# Redesigning a minibinder for a Streptomyces NUDIX hydrolase

The target, a NUDIX hydrolase from Streptomyces: MWDGGSRTVLNGIGVHLHLEDAEGRVLLGLRHPDSKYAGDTWHYLAGRCEQESALTCLVREAWEEAGLVLDPADVELAHVVHVVDAPGRLPLMQLVFRARRWQGTPEIREPDKCLTWQWWPRHELPDRIVSYTRTAITAISEGRAYSQLGW

The starting binder: MSEERLERALKNPLLREKHEKMQRVLEAVPEEERERYARHFEAMMQHHFDQYQRALREGREELAAKYRRRIRRFIADLDRLEEKLKAERAARQ

This is the structural model for those sequences.
Amino acid sequence: MWDGGSRTVLNGIGVHLHLEDAEGRVLLGLRHPDSKYAGDTWHYLAGRCEQESALTCLVREAWEEAGLVLDPADVELAHVVHVVDAPGRLPLMQLVFRARRWQGTPEIREPDKCLTWQWWPRHELPDRIVSYTRTAITAISEGRAYSQLGW
Amino acid sequence: MSEERLERALKNPLLREKHEKMQRVLEAVPEEERERYARHFEAMMQHHFDQYQRALREGREELAAKYRRRIRRFIADLDRLEEKLKAERAARQ
């Protein structure tokens, strides 16, 4: 019987892309209304890790969702949000990576999941935004490395 | 990727097609951006190659089909990117 890990809880890994344009605006996508989680709500370009590193996941999701080309060398970890979405759910480590450079203009490649991409002034974020996305944007502007939500 | 690992991968027709199209895209990219695109492709190659080849070795047909579909989509996206890059180059001349 495996008992050494009965108190240890697995965490899922989510990756999120924080891009700022020349005006300091942040790229957000509008989730399709039919999404089971946070439909009709603005969020980062994001994905969950498969059998891959977090950086590979980020590069893959940026391409698959928006057609963006990322060089891993231009990417750095900017913030982590440790999240529990609901009582009894396994926690998530939401890794937020900042890219100082990218190639391409955001495309809507998964229209059944994302309706549009928009650049938002960081001081005029939409009211309907995923809570840990808002938390991360604020924390990055303040130079903080870590946040918690839902604990 | 080592030369030996690349040679092995290129024996698979789908992976050969993917590799050849990535090379065509790199030729279309402005020289000053070529290394950044190459590193992007290398990161994506690692996931697709490793997982697809593993699924084939282990006889996991459903999983292999999943990765085959993702690789084919990637190839189609590369075709569109190549056309975009060539059009941008032509417009500057």

All structures and binding outcomes here are computed predictions, not measurements.

Mutant 1. The binder changed from R to F at position 39 (helix 3) and R to I at position 70 (helix 4). R39 had formed a salt bridge with the target's D71, and R70 with its E50 and E64. Predicted binding was far weaker than for the starting design, the initial baseline. The mutant could not be placed reliably, perhaps because hydrophobic side chains cannot pair with those acidic residues.

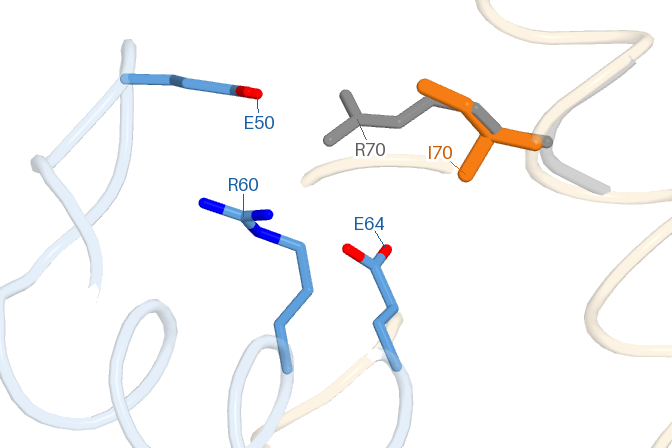
R to I at position 70, overlaid on the earlier pose near E50, R60 and E64, with the old side chain gray, the new one orange and target residues blue. Dashes in these pictures mark polar contacts in a single prediction; only those that persist from model to model count as bonds in the text.

Mutant 2. Helix 3 took Y to L at position 37 and R to N at position 39. Y37 had rested against the target's V69 and Q103, while R39 paired with D71. Predicted binding hardly moved, so the baseline stood. L37 still touched V69 and N39 hydrogen-bonded to D71, suggesting that a neutral polar group can serve there.

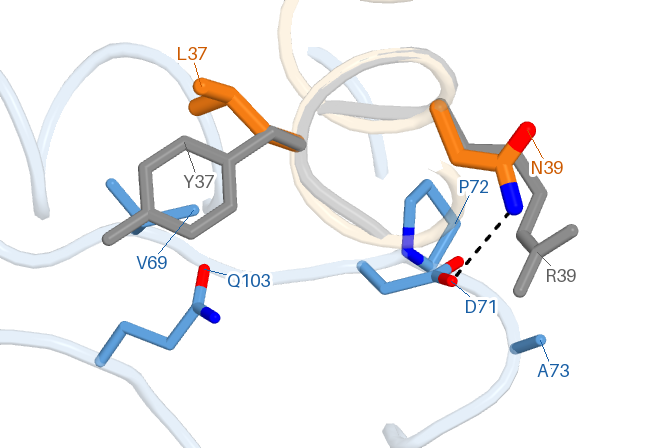
Y to L at position 37 and R to N at position 39, with the target's V69, D71 and Q103.

Mutant 3. Y to V at position 37 came with R to L at position 80, in helix 4. The tyrosine had covered the target's V69 and Q103, and R80 lay near the similarly charged R109. The pair was predicted to bind much more weakly and was dropped. L80 made no lasting contact, and V37 only grazed the tyrosine's partners. Valine may be too short, though neither change was tested alone.

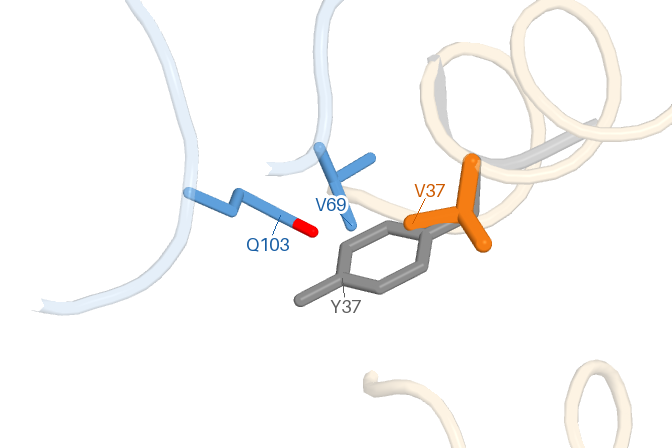
Y to V at position 37, beside the target's V69 and Q103.

Mutant 4. The changes were R to E at position 8 (helix 1) and H to N at position 47 (helix 3). R8 had no regular target partner, whereas H47 hydrogen-bonded to the target's E52 and touched T56. This mutant was predicted to bind more tightly and became the baseline. Neither new residue held a steady contact in this model, leaving the gain unexplained.

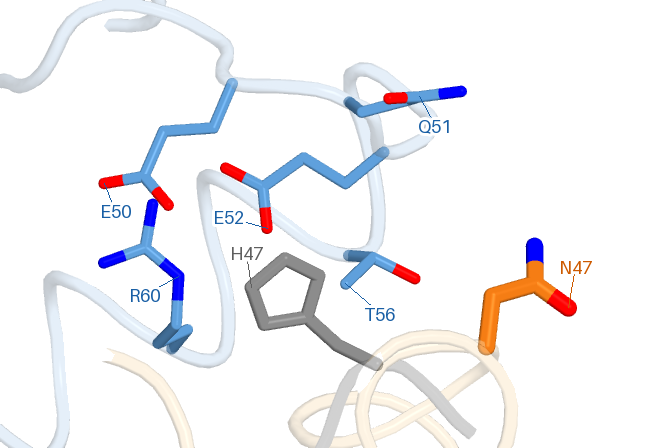
H to N at position 47, near the target's E52, T56 and R60.

Mutant 5. R to E at position 36 (helix 3) joined K to Y at position 84 (helix 4). R36 had leaned on the target's D71 and the like-charged R101, and K84 formed a salt bridge with E107 in the baseline. Much weaker binding was predicted, and both changes were discarded. E36 hydrogen-bonded to Q103 but approached the acidic D74, while Y84 found no partner. The lost salt bridge may have contributed.

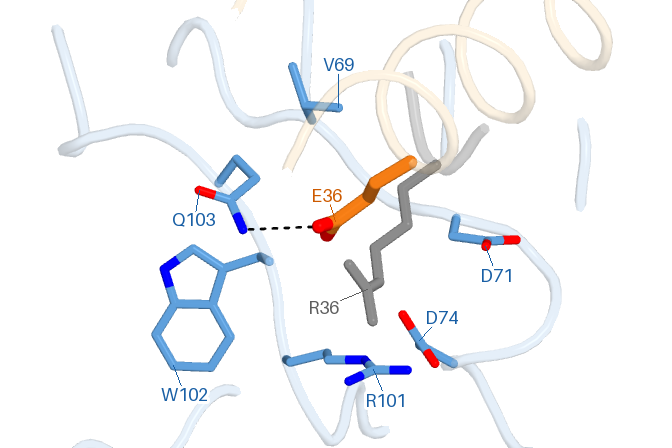
R to E at position 36, among the target's D71, D74, R101 and Q103.

Mutant 6. Helix 4 changed from D to F at position 77. The aspartate had hydrogen-bonded to the target's W63 and formed a salt bridge with R109. Predicted binding fell sharply, so D77 stayed. No dependable bound arrangement emerged; a bulky, nonpolar ring probably suits this small polar site poorly.

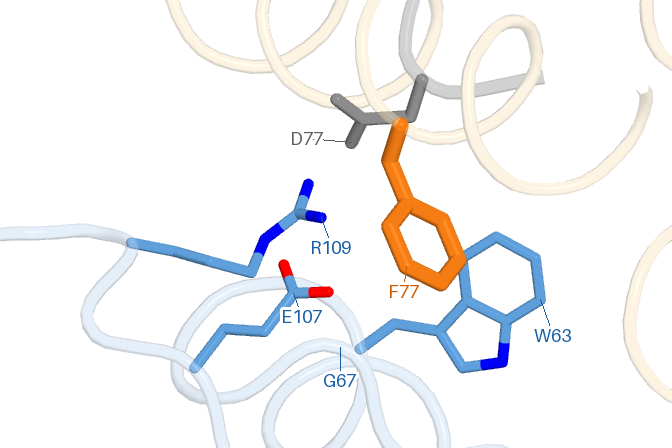
D to F at position 77, near the target's W63 and R109.

Mutant 7. Helix 4 received F to Q at position 74 and D to H at position 77. F74 had just brushed the target's W63, while D77 engaged both W63 and R109. The mutant was predicted to bind more weakly and was set aside. Q74 hydrogen-bonded to E64, but H77 merely rested against the aspartate's partners, possibly too large to reproduce its polar fit.

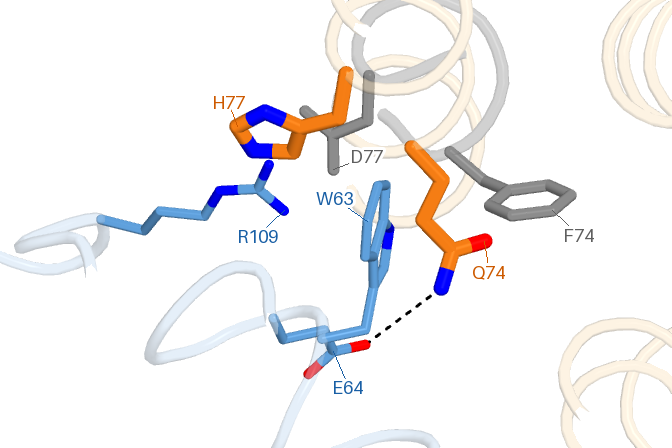
F to Q at position 74 and D to H at position 77, with the target's W63, E64 and R109.

Mutant 8. The change was Q to H at position 51 in helix 3, where the binder's glutamine had touched the target's own Q51. Binding was predicted to weaken, and the baseline held. Histidine kept that contact and added a hydrogen bond to the same residue's backbone, so the contacts do not account for the loss.

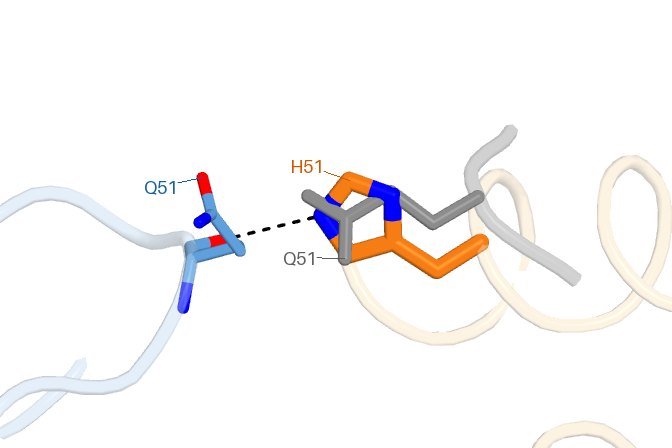
Q to H at binder position 51, opposite the target's Q51.

Mutant 9. R to V at position 70 replaced the arginine that bridged to the target's E50 and E64 while lying against R60. The prediction was far weaker binding, and R70 was retained. Valine made no consistent contact, and the binder's H40 lost touch with W63 and L70. The salt bridges apparently outweighed any repulsion from R60.

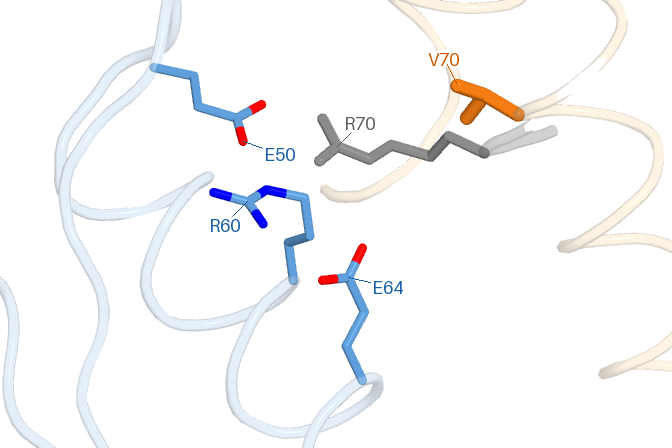
R to V at position 70, facing the target's E50, R60 and E64.

Mutant 10. R to Y at position 36, beside the target's D71 and R101, accompanied R to A at position 70, the partner of E50 and E64. Predicted binding declined, leaving the baseline in place. Y36 spread across V69, L70, W102 and Q103, hydrogen-bonding to D74 and the backbones of D71 and R101. A70 had no steady contact, and the tyrosine's gains probably could not repay the missing salt bridges.

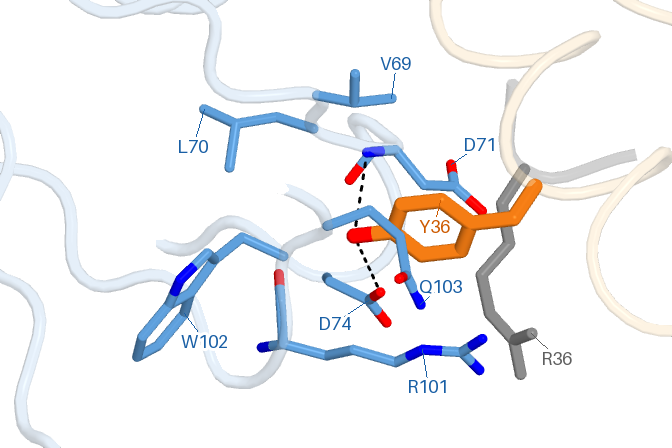
R to Y at position 36, with the target's V69, D71, D74, R101 and W102.

Mutant 11. Helix 2 changed from M to Q at position 22, which had no regular contact with the target. Tighter binding was predicted, making this the new baseline. Q22 also stayed off the interface. Elsewhere, the binder's Q51 gained contact with the target's E52 while its R73 lost a salt bridge to E110, so any benefit was presumably indirect.

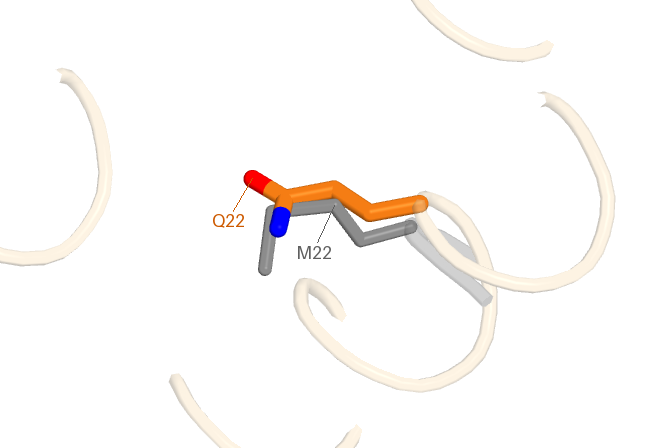
M to Q at position 22, with no target residue close enough to draw.

Mutant 12. Next came H to Y at position 40 in helix 3. The histidine had nestled against the target's V59, V69 and L70, hydrogen-bonding to the L70 backbone. Predicted binding was essentially unchanged, and the baseline remained. Tyrosine kept the packing without the hydrogen bond, suggesting that the ring mattered more.

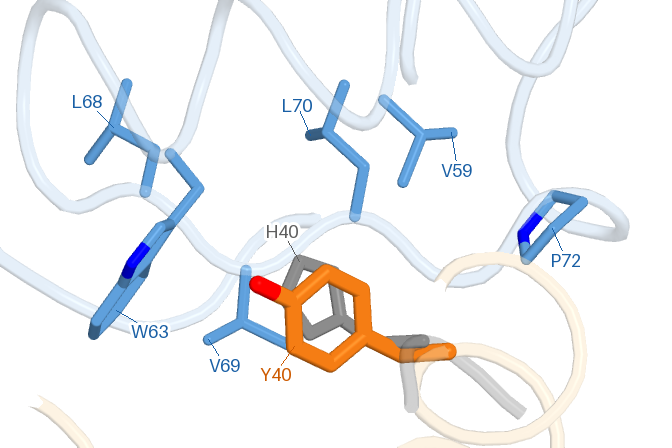
H to Y at position 40, near the target's V59, V69 and L70.

Mutant 13. R to M at position 54 altered a helix 3 residue that had lain against the target's Q51. This was predicted to bind more weakly and was not kept. M54 made no lasting contact, and the binder's N47 lost hydrogen bonds to E52 and T56 seen in the current baseline. Arginine may help seat this part of the helix.

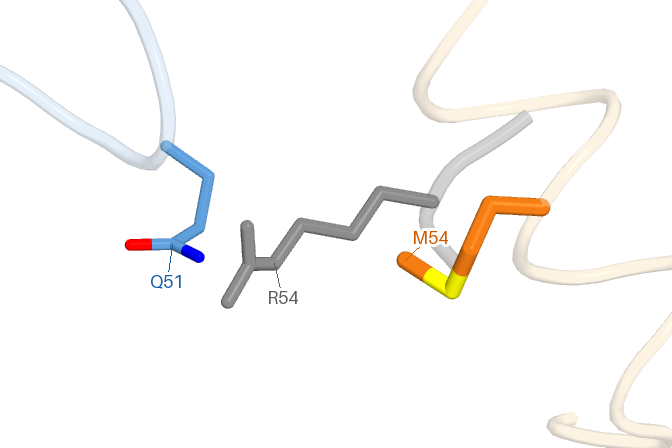
R to M at position 54, beside the target's Q51.

Mutant 14. A to V at position 28 (helix 2) was combined with H to F at position 40. A28 had no steady partner, while H40 sat on the target's V59, V69 and L70. Predicted binding tightened, and the baseline took both changes. V28 remained off the interface, but F40 kept the histidine's packing and also reached W63. A nonpolar ring plausibly suits this hydrophobic patch, although the credit cannot be divided.

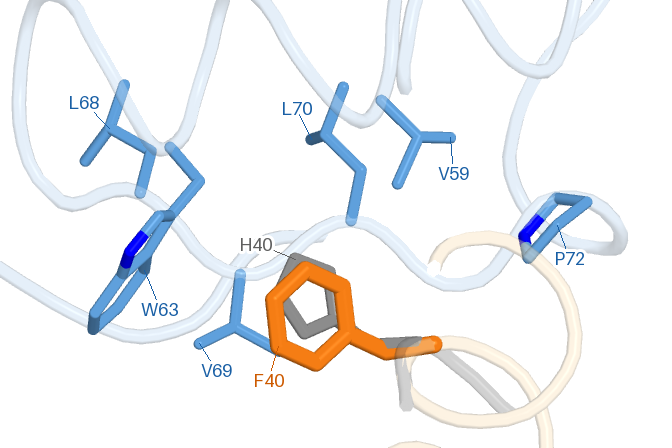
H to F at position 40, among the target's V59, W63, V69 and L70.

Mutant 15. R to E at position 36 was paired with D to N at position 77. R36 had touched the target's D71 near R101, and D77 held W63 and R109. Binding was predicted to be about the same, so the baseline stood. E36 hydrogen-bonded to Q103, and N77 touched both former partners without the aspartate's hydrogen bond or salt bridge. Size may matter more than charge at 77, unless the changes offset each other. The result also casts suspicion on position 84 in mutant 5.

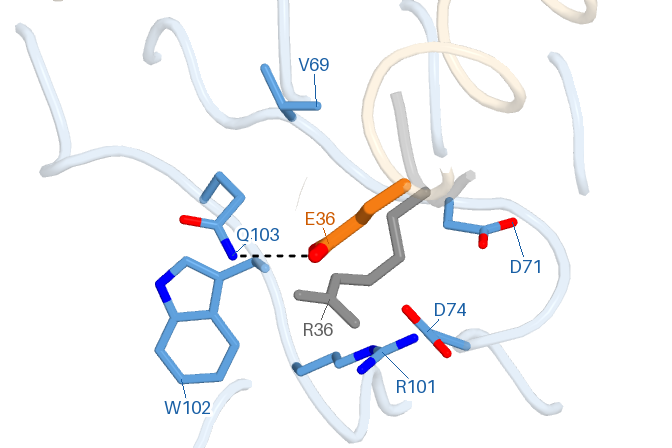
R to E at position 36, with the target's D71, D74, R101 and Q103.

The best design was mutant 14, predicted to bind far more tightly than the start, with a confidently modelled interface. It carried R to E at position 8, M to Q at 22, A to V at 28, H to F at 40 and H to N at 47.

Its sequence: MSEERLEEALKNPLLREKHEKQQRVLEVVPEEERERYARFFEAMMQNHFDQYQRALREGREELAAKYRRRIRRFIADLDRLEEKLKAERAARQ

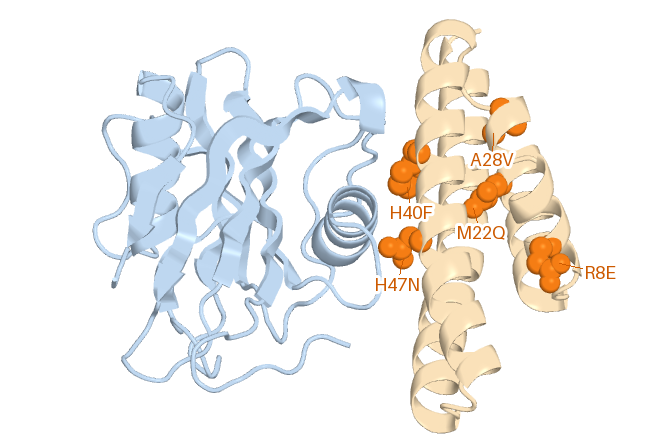
The final complex, with the target pale blue, the binder pale orange and side chains that differ from the start as orange spheres.

Against this target, the predictions favor hydrophobic packing flanked by polar contacts, supplied by binder helices 3 and 4. Position 40 wants an aromatic ring against the target's V59, W63, V69 and L70, with phenylalanine in the best design and M44 and F74 packing nearby. Position 37 seems to need at least leucine's reach toward V69, and position 39 a polar partner for D71.

On the polar side, the predictions favor arginine at 70 for the target's E50 and E64, and a small polar residue at 77, such as aspartate, for W63 and R109. The binder's N47, Q51 and R54 are worth keeping opposite the target's Q51, E52 and T56. Avoid nonpolar replacements at 70, rings at 77, histidine at 51 and methionine at 54, all of which appeared only in mutants with weaker predicted binding.